Student: The target, a DUF1320 domain-containing protein, has this sequence: MTYATLPMLVKRFGEQTLIQLTDRADPPAGEIDGSIVDQELGNTDAVINGYVGNRYRLPLNPLPDMVADLALSIAIYKLHVFAPDQKIKDDYERALKTLKDISDGVAKLDAAGVEPASSGANGVRFIDRERPLTPENLHGFI

The starting nanobody, numbered sequentially, is: QVQLVESGGGLVQAEGSLRLSCLVSGDILKYFSAGWYRQAPGKQREFVARITKDGGTEYADSVRGRFTISKDNSKKTLYLQMGSLQPEDTAVYYCRLGATGIYWGQGTQVTVSS

The two are predicted to dock like this:
Amino acid sequence: MTYATLPMLVKRFGEQTLIQLTDRADPPAGEIDGSIVDQELGNTDAVINGYVGNRYRLPLNPLPDMVADLALSIAIYKLHVFAPDQKIKDDYERALKTLKDISDGVAKLDAAGVEPASSGANGVRFIDRERPLTPENLHGFI
Amino acid sequence: QVQLVESGGGLVQAEGSLRLSCLVSGDILKYFSAGWYRQAPGKQREFVARITKDGGTEYADSVRGRFTISKDNSKKTLYLQMGSLQPEDTAVYYCRLGATGIYWGQGTQVTVSS
């Protein structure tokens, strides 16, 4: 299962747009080419996984809504064989910026259930959840 | 990705009827032409019936008047109602999405005994 789906692309961008981007038959088939869509959705997941895989266990489960939105922005841009409008280009660039920030630890995916990637076990933990070592928690103990 | 699951095949006597179903994963059936193909032992896969995304139908001459293709987009299901079945209709039946043959099911066996 890819992060975004064909129904999601159609809902956001319209069936006619997807026909225009994908129907490369001669003569035209007059319908969306699902193999082109599936290929670009797979490529989009690979891009996303390449950014987030250093911080989160793959596959992402549960899948955050934010990731589906990023996938839609990336996939529609990659489907263009012609110059996209400015909004599509801008949304793509923002999606990559967001993924870069996640990869660098500047931003986090939705914390509701995604697990951090494990590389050498559980990684570094802050001790303030498990131990009262912050100044506020240590007033009685210091 | 897209999965097509055929059902409704089986053994039936000549002149009998069967209804095949093809369940389509996701909500995508409405965006594609869809159809049924069949392959008898030792033969090439052949066209049986097609329905366009807008509801137009087309049939192979060998089944015209005996088979009816339909779909229900809300149930994500393509149907083939087969009547007046004959032994030569014995085959594995496959459903398909897309005019260019992009998505195929695994097939369901139909056997018509005399």

Where do they meet?

Tutor: The target offers helical Leu6, Pro7, Val10, Glu15, Gly34 and Asp38, plus a loop around Glu31. Every structure and binding effect here is computed, not measured.

Student: The first candidate changes the binder with Ser33→Pro in CDR1 and Ala99→Val in CDR3. Both original residues make backbone hydrogen bonds to the target's Glu31. What happens?

Tutor: Predicted affinity is lower, and no reliable pose emerges. Proline lacks a backbone NH and valine adds bulk, so either might disturb those bonds.

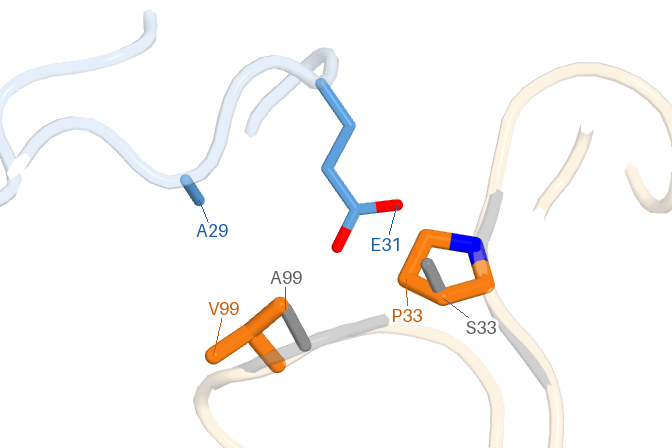
Ser33→Pro and Ala99→Val on the earlier pose near target Ala29 and Glu31, with old side chains gray, new ones orange and target residues blue. Each close-up shows one of several predicted models, with close polar atoms joined by dashes; the text counts only contacts that most of the models share.

Student: And Tyr31→Val, where the CDR1 tyrosine rests against target Val10?

Tutor: It scores above the start and becomes the current lead. Valine meets target Glu15 instead, and the binder shifts: its Gln1, Thr100 and Ile102 gain contacts, while its Ile28 and Phe32 lose some. The benefit may come from that repositioning.

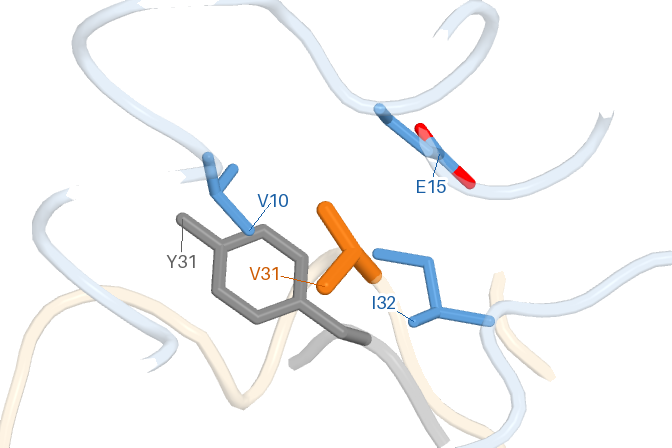
Tyr31→Val with target Val10, Glu15 and Ile32.

Student: What about Ala99→Ser, at one of the backbone bonds to target Glu31?

Tutor: Predicted affinity falls sharply, with no dependable pose. Serine keeps the same backbone, so perhaps this spot tolerates little beyond a methyl group.

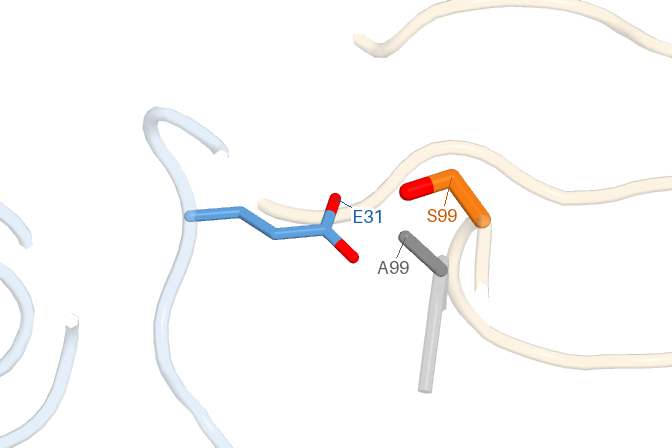
Ala99→Ser on the earlier pose beside target Glu31.

Student: Next is Tyr103→Arg in CDR3. The tyrosine touches target Leu6 and Gly34, and hydrogen-bonds to Gly34's backbone and Asp38.

Tutor: That is predicted to destabilize the complex greatly, leaving the pose uncertain. Arginine could pair with aspartate, but probably cannot replace the ring's fit against this helix.

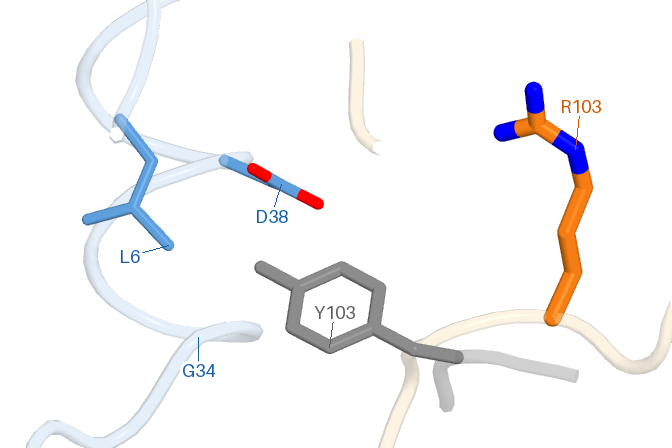
Tyr103→Arg on the earlier pose near target Leu6, Gly34 and Asp38.

Student: Suppose we combine Val31→Tyr, Ala34→Val and Ile102→Tyr. Binder Val31 touches target Glu15, Ala34 has no stable contact, and Ile102 lies against target Gly34 and Ser35.

Tutor: Predicted affinity rises, and all three carry forward. Binder Tyr31 reaches both Val10 and Glu15 on the target, while Val34 makes no lasting contact. Tyr102 keeps the isoleucine's partners and adds packing and a hydrogen bond with target Asp38. That is a plausible source of the gain, though the changes cannot be separated.

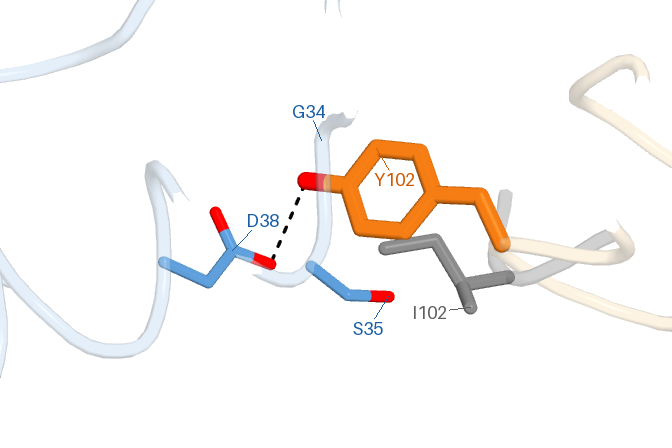
Ile102→Tyr with target Gly34, Ser35 and Asp38.

Student: How does Ser33→Tyr fare, given serine's backbone bond to target Glu31?

Tutor: It scores far below the current lead, without a trustworthy pose. A large ring may be hard to accommodate beside the target's loop.

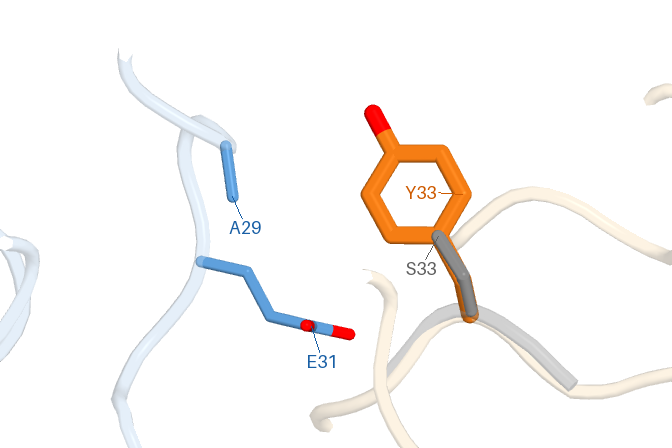
Ser33→Tyr near target Ala29 and Glu31.

Student: And Gly26→Trp in CDR1? The glycine only grazes target Pro7.

Tutor: Predicted affinity is higher, making this the current lead. Tryptophan spreads over target Thr5, Leu6 and Pro7, probably burying nonpolar surface that glycine leaves exposed. Binder Tyr102 also reaches target Leu6, although Ile28 loses its contact there.

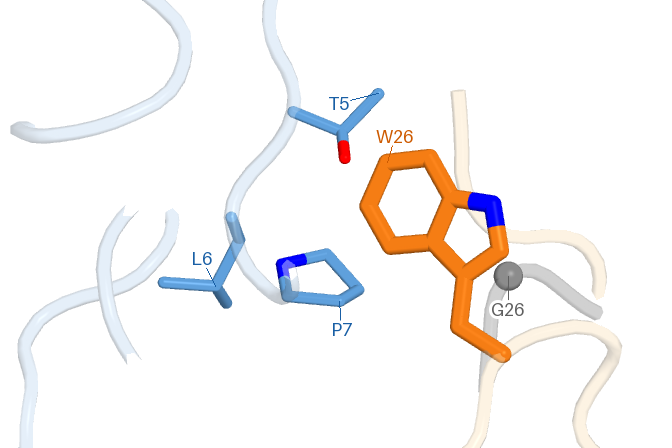
Gly26→Trp with target Thr5, Leu6 and Pro7.

Student: What does Tyr31→Asp do, where the ring spans target Val10 and Glu15?

Tutor: Predicted affinity falls steeply, and no pose is convincing. Tyrosine and valine both offer uncharged, hydrophobic surface, whereas aspartate would likely repel that glutamate.

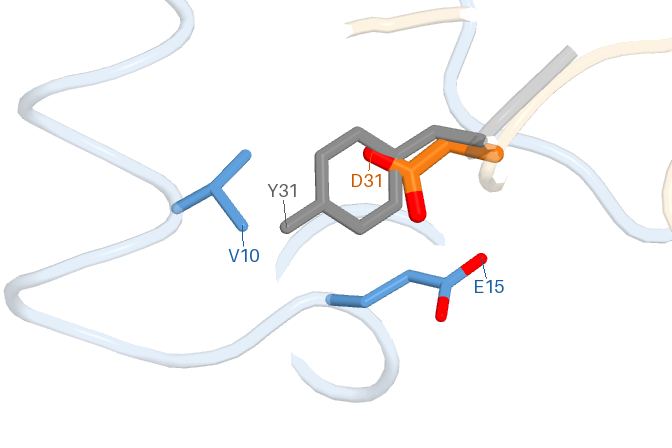
Tyr31→Asp on the earlier pose near target Val10 and Glu15.

Student: Then Phe32→Tyr in CDR1? The phenylalanine sits against target Leu6 and Ile32.

Tutor: The candidate scores below the current lead. Tyrosine keeps target Leu6, touches Glu31 and hydrogen-bonds to Ile32's backbone, but no longer packs against that isoleucine. Binder Tyr102 also loses target Leu6. The new bond apparently fails to repay the lost hydrophobic contact.

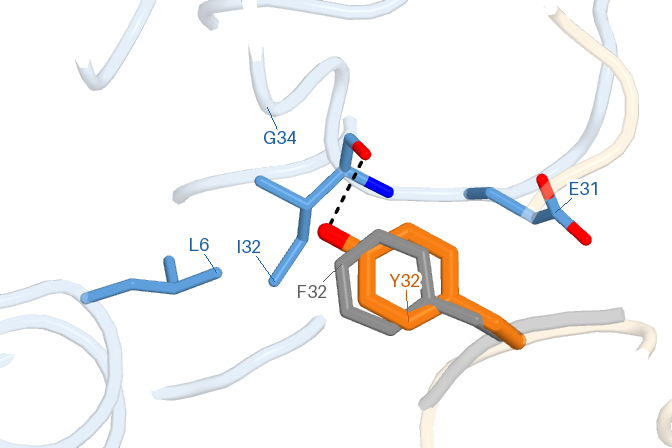
Phe32→Tyr with target Leu6, Glu31, Ile32 and Gly34.

Student: Now Thr52→Ser in CDR2, together with Tyr103→Arg. In the current lead, neither residue touches the target consistently.

Tutor: The pair is predicted to stabilize the complex, and both stay. Neither new residue makes a steady contact, so contacts don't explain the gain. Arginine is probably tolerated now because binder Tyr102 occupies the patch Tyr103 once held.

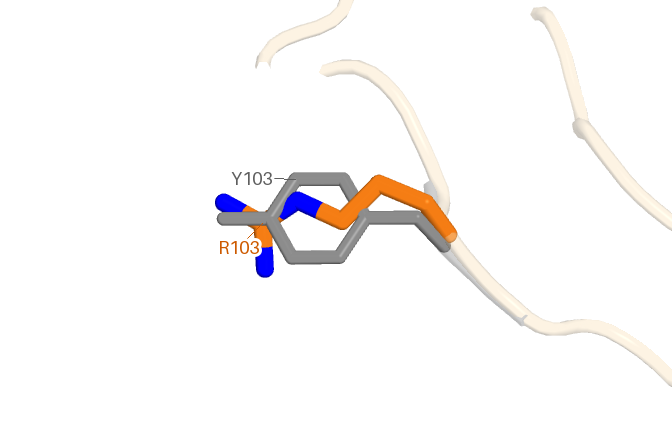
Tyr103→Arg, with no target residue near enough to draw.

Student: Consider Ile28→Phe, Lys53→Leu and Tyr102→Lys. Ile28 touches target Pro7. Lys53, in CDR2, forms a salt bridge with target Glu15, bonds to Gly30's backbone and touches Glu31. Tyr102 covers target Leu6, Gly34, Ser35 and Asp38.

Tutor: Predicted affinity is much lower, and the pose is unresolved. Leucine cannot form the salt bridge and lysine lacks tyrosine's ring, but no single change can be blamed.

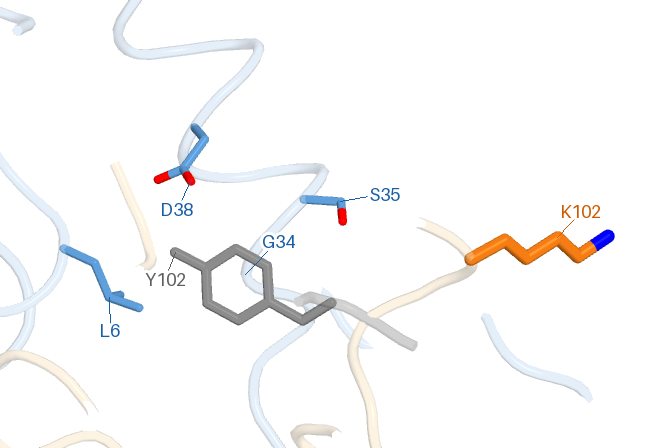
Tyr102→Lys on the earlier pose near target Leu6, Gly34, Ser35 and Asp38.

Student: What about Ser33→Tyr on this lead, where serine still bonds to target Glu31?

Tutor: It scores below the current lead. This time the backbone bond survives, and binder Phe32 gains contact with that glutamate. The contacts don't explain the loss, though crowding remains possible.

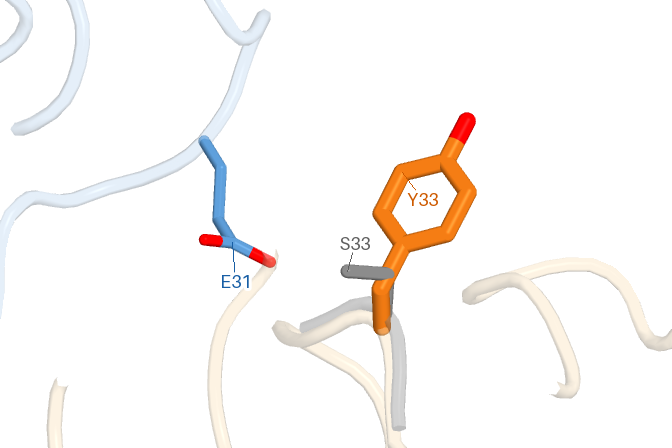
Ser33→Tyr beside target Glu31.

Student: And Phe32→Val with Ser33→Gly? These replace the ring against target Leu6 and Ile32, and the residue bonded to target Glu31.

Tutor: Predicted affinity falls. Valine touches target Ile32 and Gly34 but misses Leu6, while glycine keeps the backbone bond. The binder shifts, bringing its first two residues to target Asp38 but breaking hydrogen bonds from its Lys53 and Ala99. The smaller residues may hold CDR1 less firmly.

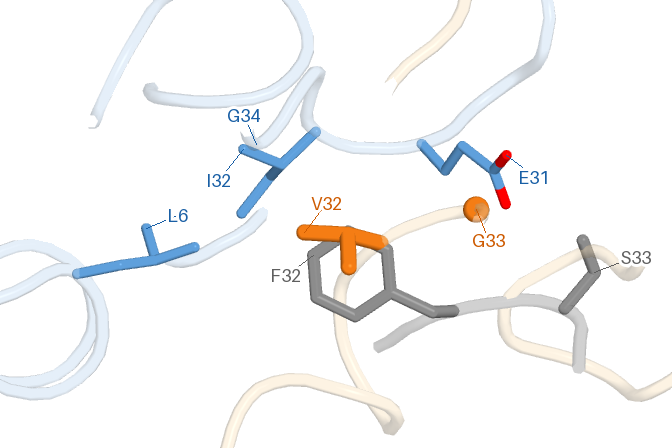
Phe32→Val and Ser33→Gly with target Leu6, Glu31, Ile32 and Gly34.

Student: What of Tyr102→Gln alone? The tyrosine lies across target Leu6, Gly34 and Ser35 and hydrogen-bonds to Asp38.

Tutor: It is predicted to destabilize the complex severely. Glutamine keeps no steady contact despite its ability to hydrogen-bond, suggesting that this patch needs a broad hydrophobic side chain.

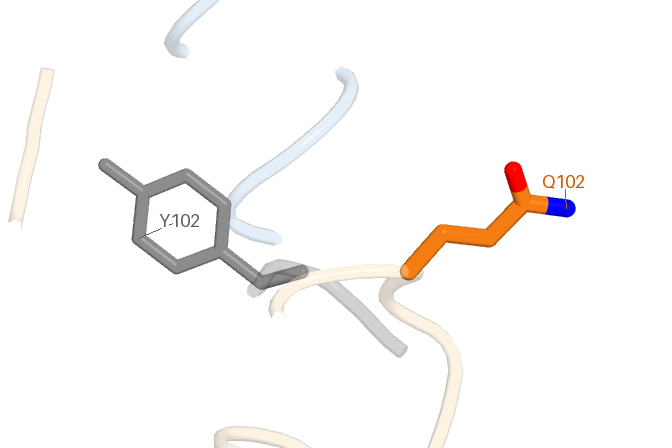
Tyr102→Gln, with the old binder laid onto the new pose and no target residue near enough to draw.

Student: Take Ile28→Arg, Tyr31→Arg and Ser33→Lys. The originals meet the target at Pro7, at Val10 and Glu15, and at Glu31, respectively.

Tutor: That scores far below the current lead, with no credible pose. Although the target has acidic residues nearby, these long, charged side chains may crowd the interface and sacrifice nonpolar packing.

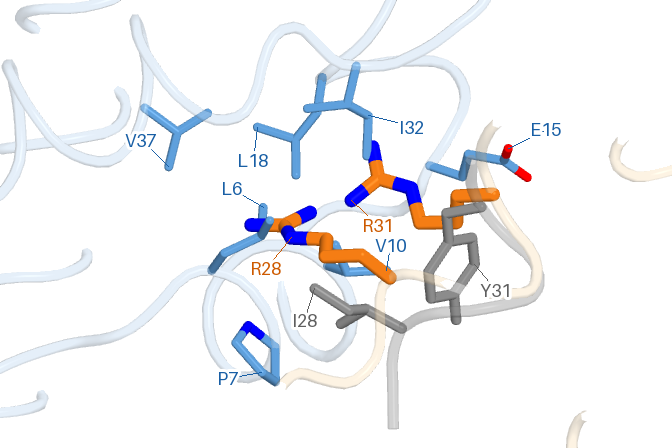
Ile28→Arg and Tyr31→Arg on the earlier pose near target Leu6, Pro7, Val10 and Glu15.

Student: And Ser33→Arg, Gly98→Phe and Ala99→Leu? Ser33 and Ala99 make backbone bonds to target Glu31, which Gly98 just brushes.

Tutor: Predicted affinity falls a long way, and the binder has no reliable placement. All three add bulk around one glutamate, plausibly blocking the close approach that backbone bonds need.

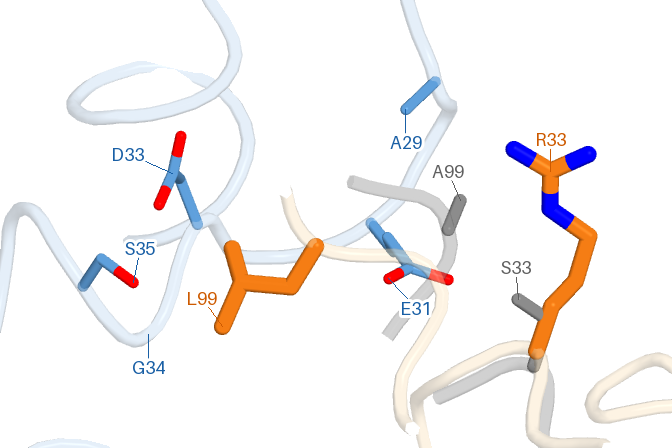
Ser33→Arg and Ala99→Leu on the earlier pose near target Ala29, Glu31 and Asp33.

Student: How about Ile28→Pro, replacing the side chain against target Pro7?

Tutor: Predicted affinity is far lower. The new proline makes no lasting contact, binder Trp26 loses target Thr5, and binder Tyr102 loses target Leu6. Proline's restricted backbone may reshape CDR1.

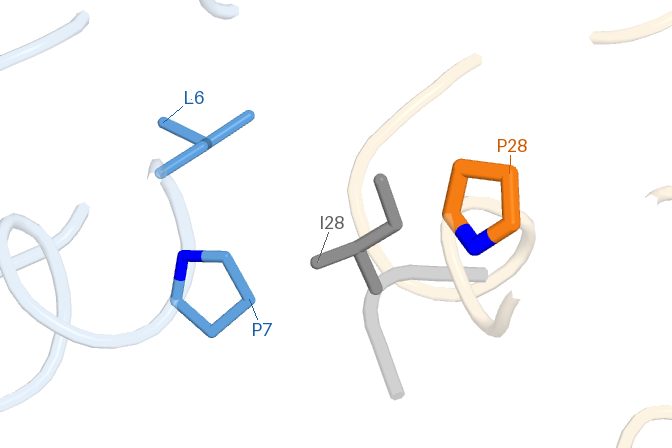
Ile28→Pro with target Leu6 and Pro7.

Student: What happens with Trp26→Gly, Thr100→Ser and Tyr102→Ser? Trp26 covers target Thr5 through Pro7, Thr100 skims target Asp33, and Tyr102 spans target Leu6, Gly34, Ser35 and Asp38.

Tutor: The candidate scores well below the current lead, a large loss. The pose moves, binder Gly26 and Ser102 have no steady contacts, and Ser100 only glances off the target around Asp23 to Asp33. Removing both aromatic side chains probably costs too much buried surface.

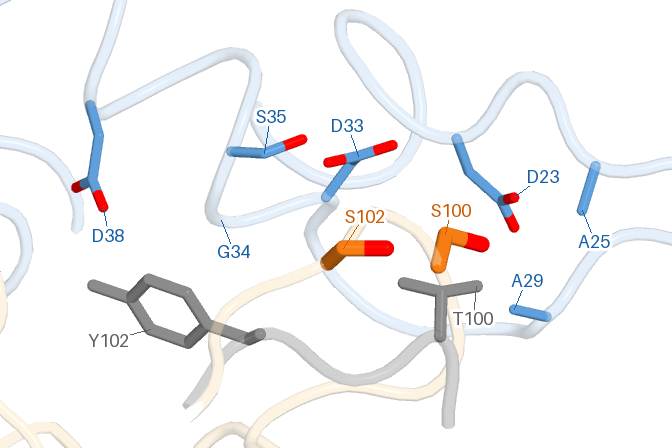
Thr100→Ser and Tyr102→Ser near target Asp33, Gly34, Ser35 and Asp38.

Student: Which design is best overall?

Tutor: The one carrying Gly26→Trp, Ala34→Val, Thr52→Ser, Ile102→Tyr and Tyr103→Arg. Its predicted affinity is far higher than the start's, and its interface is modelled with confidence: QVQLVESGGGLVQAEGSLRLSCLVSWDILKYFSVGWYRQAPGKQREFVARISKDGGTEYADSVRGRFTISKDNSKKTLYLQMGSLQPEDTAVYYCRLGATGYRWGQGTQVTVSS

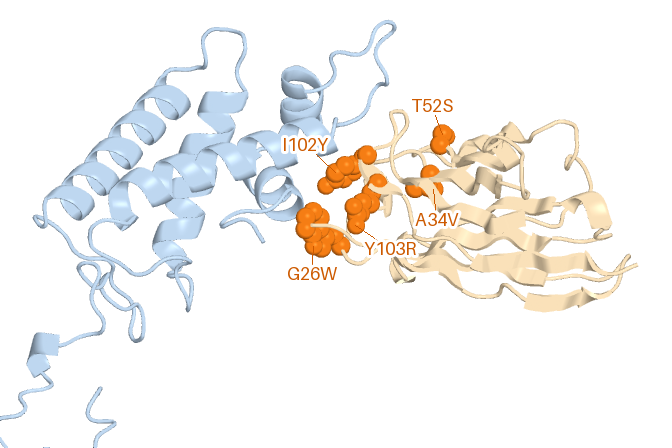
The final complex, target pale blue and binder pale orange, with side chains that differ from the start as orange spheres.

Student: So what does this target want from a binder?

Tutor: The predictions favor hydrophobic cover for the target's first helix: binder Trp26 over Thr5 to Pro7, Ile28 against Pro7, and Phe32 between target Leu6 and Ile32. Binder position 31, by target Val10 and Glu15, suits an uncharged residue such as tyrosine or valine. The target's Gly34 to Asp38 patch favors a tyrosine that both packs and hydrogen-bonds, supplied here by position 102. Binder Lys53 provides the salt bridge to target Glu15, though it is never changed alone, and small Ser33 and Ala99 make the backbone bonds to target Glu31.

The predictions disfavor bulk at binder positions 33 and 99, even serine at 99, proline at 28, aspartate at 31, a hydroxyl on the Phe32 ring, and a polar, non-aromatic replacement for whichever tyrosine faces target Asp38.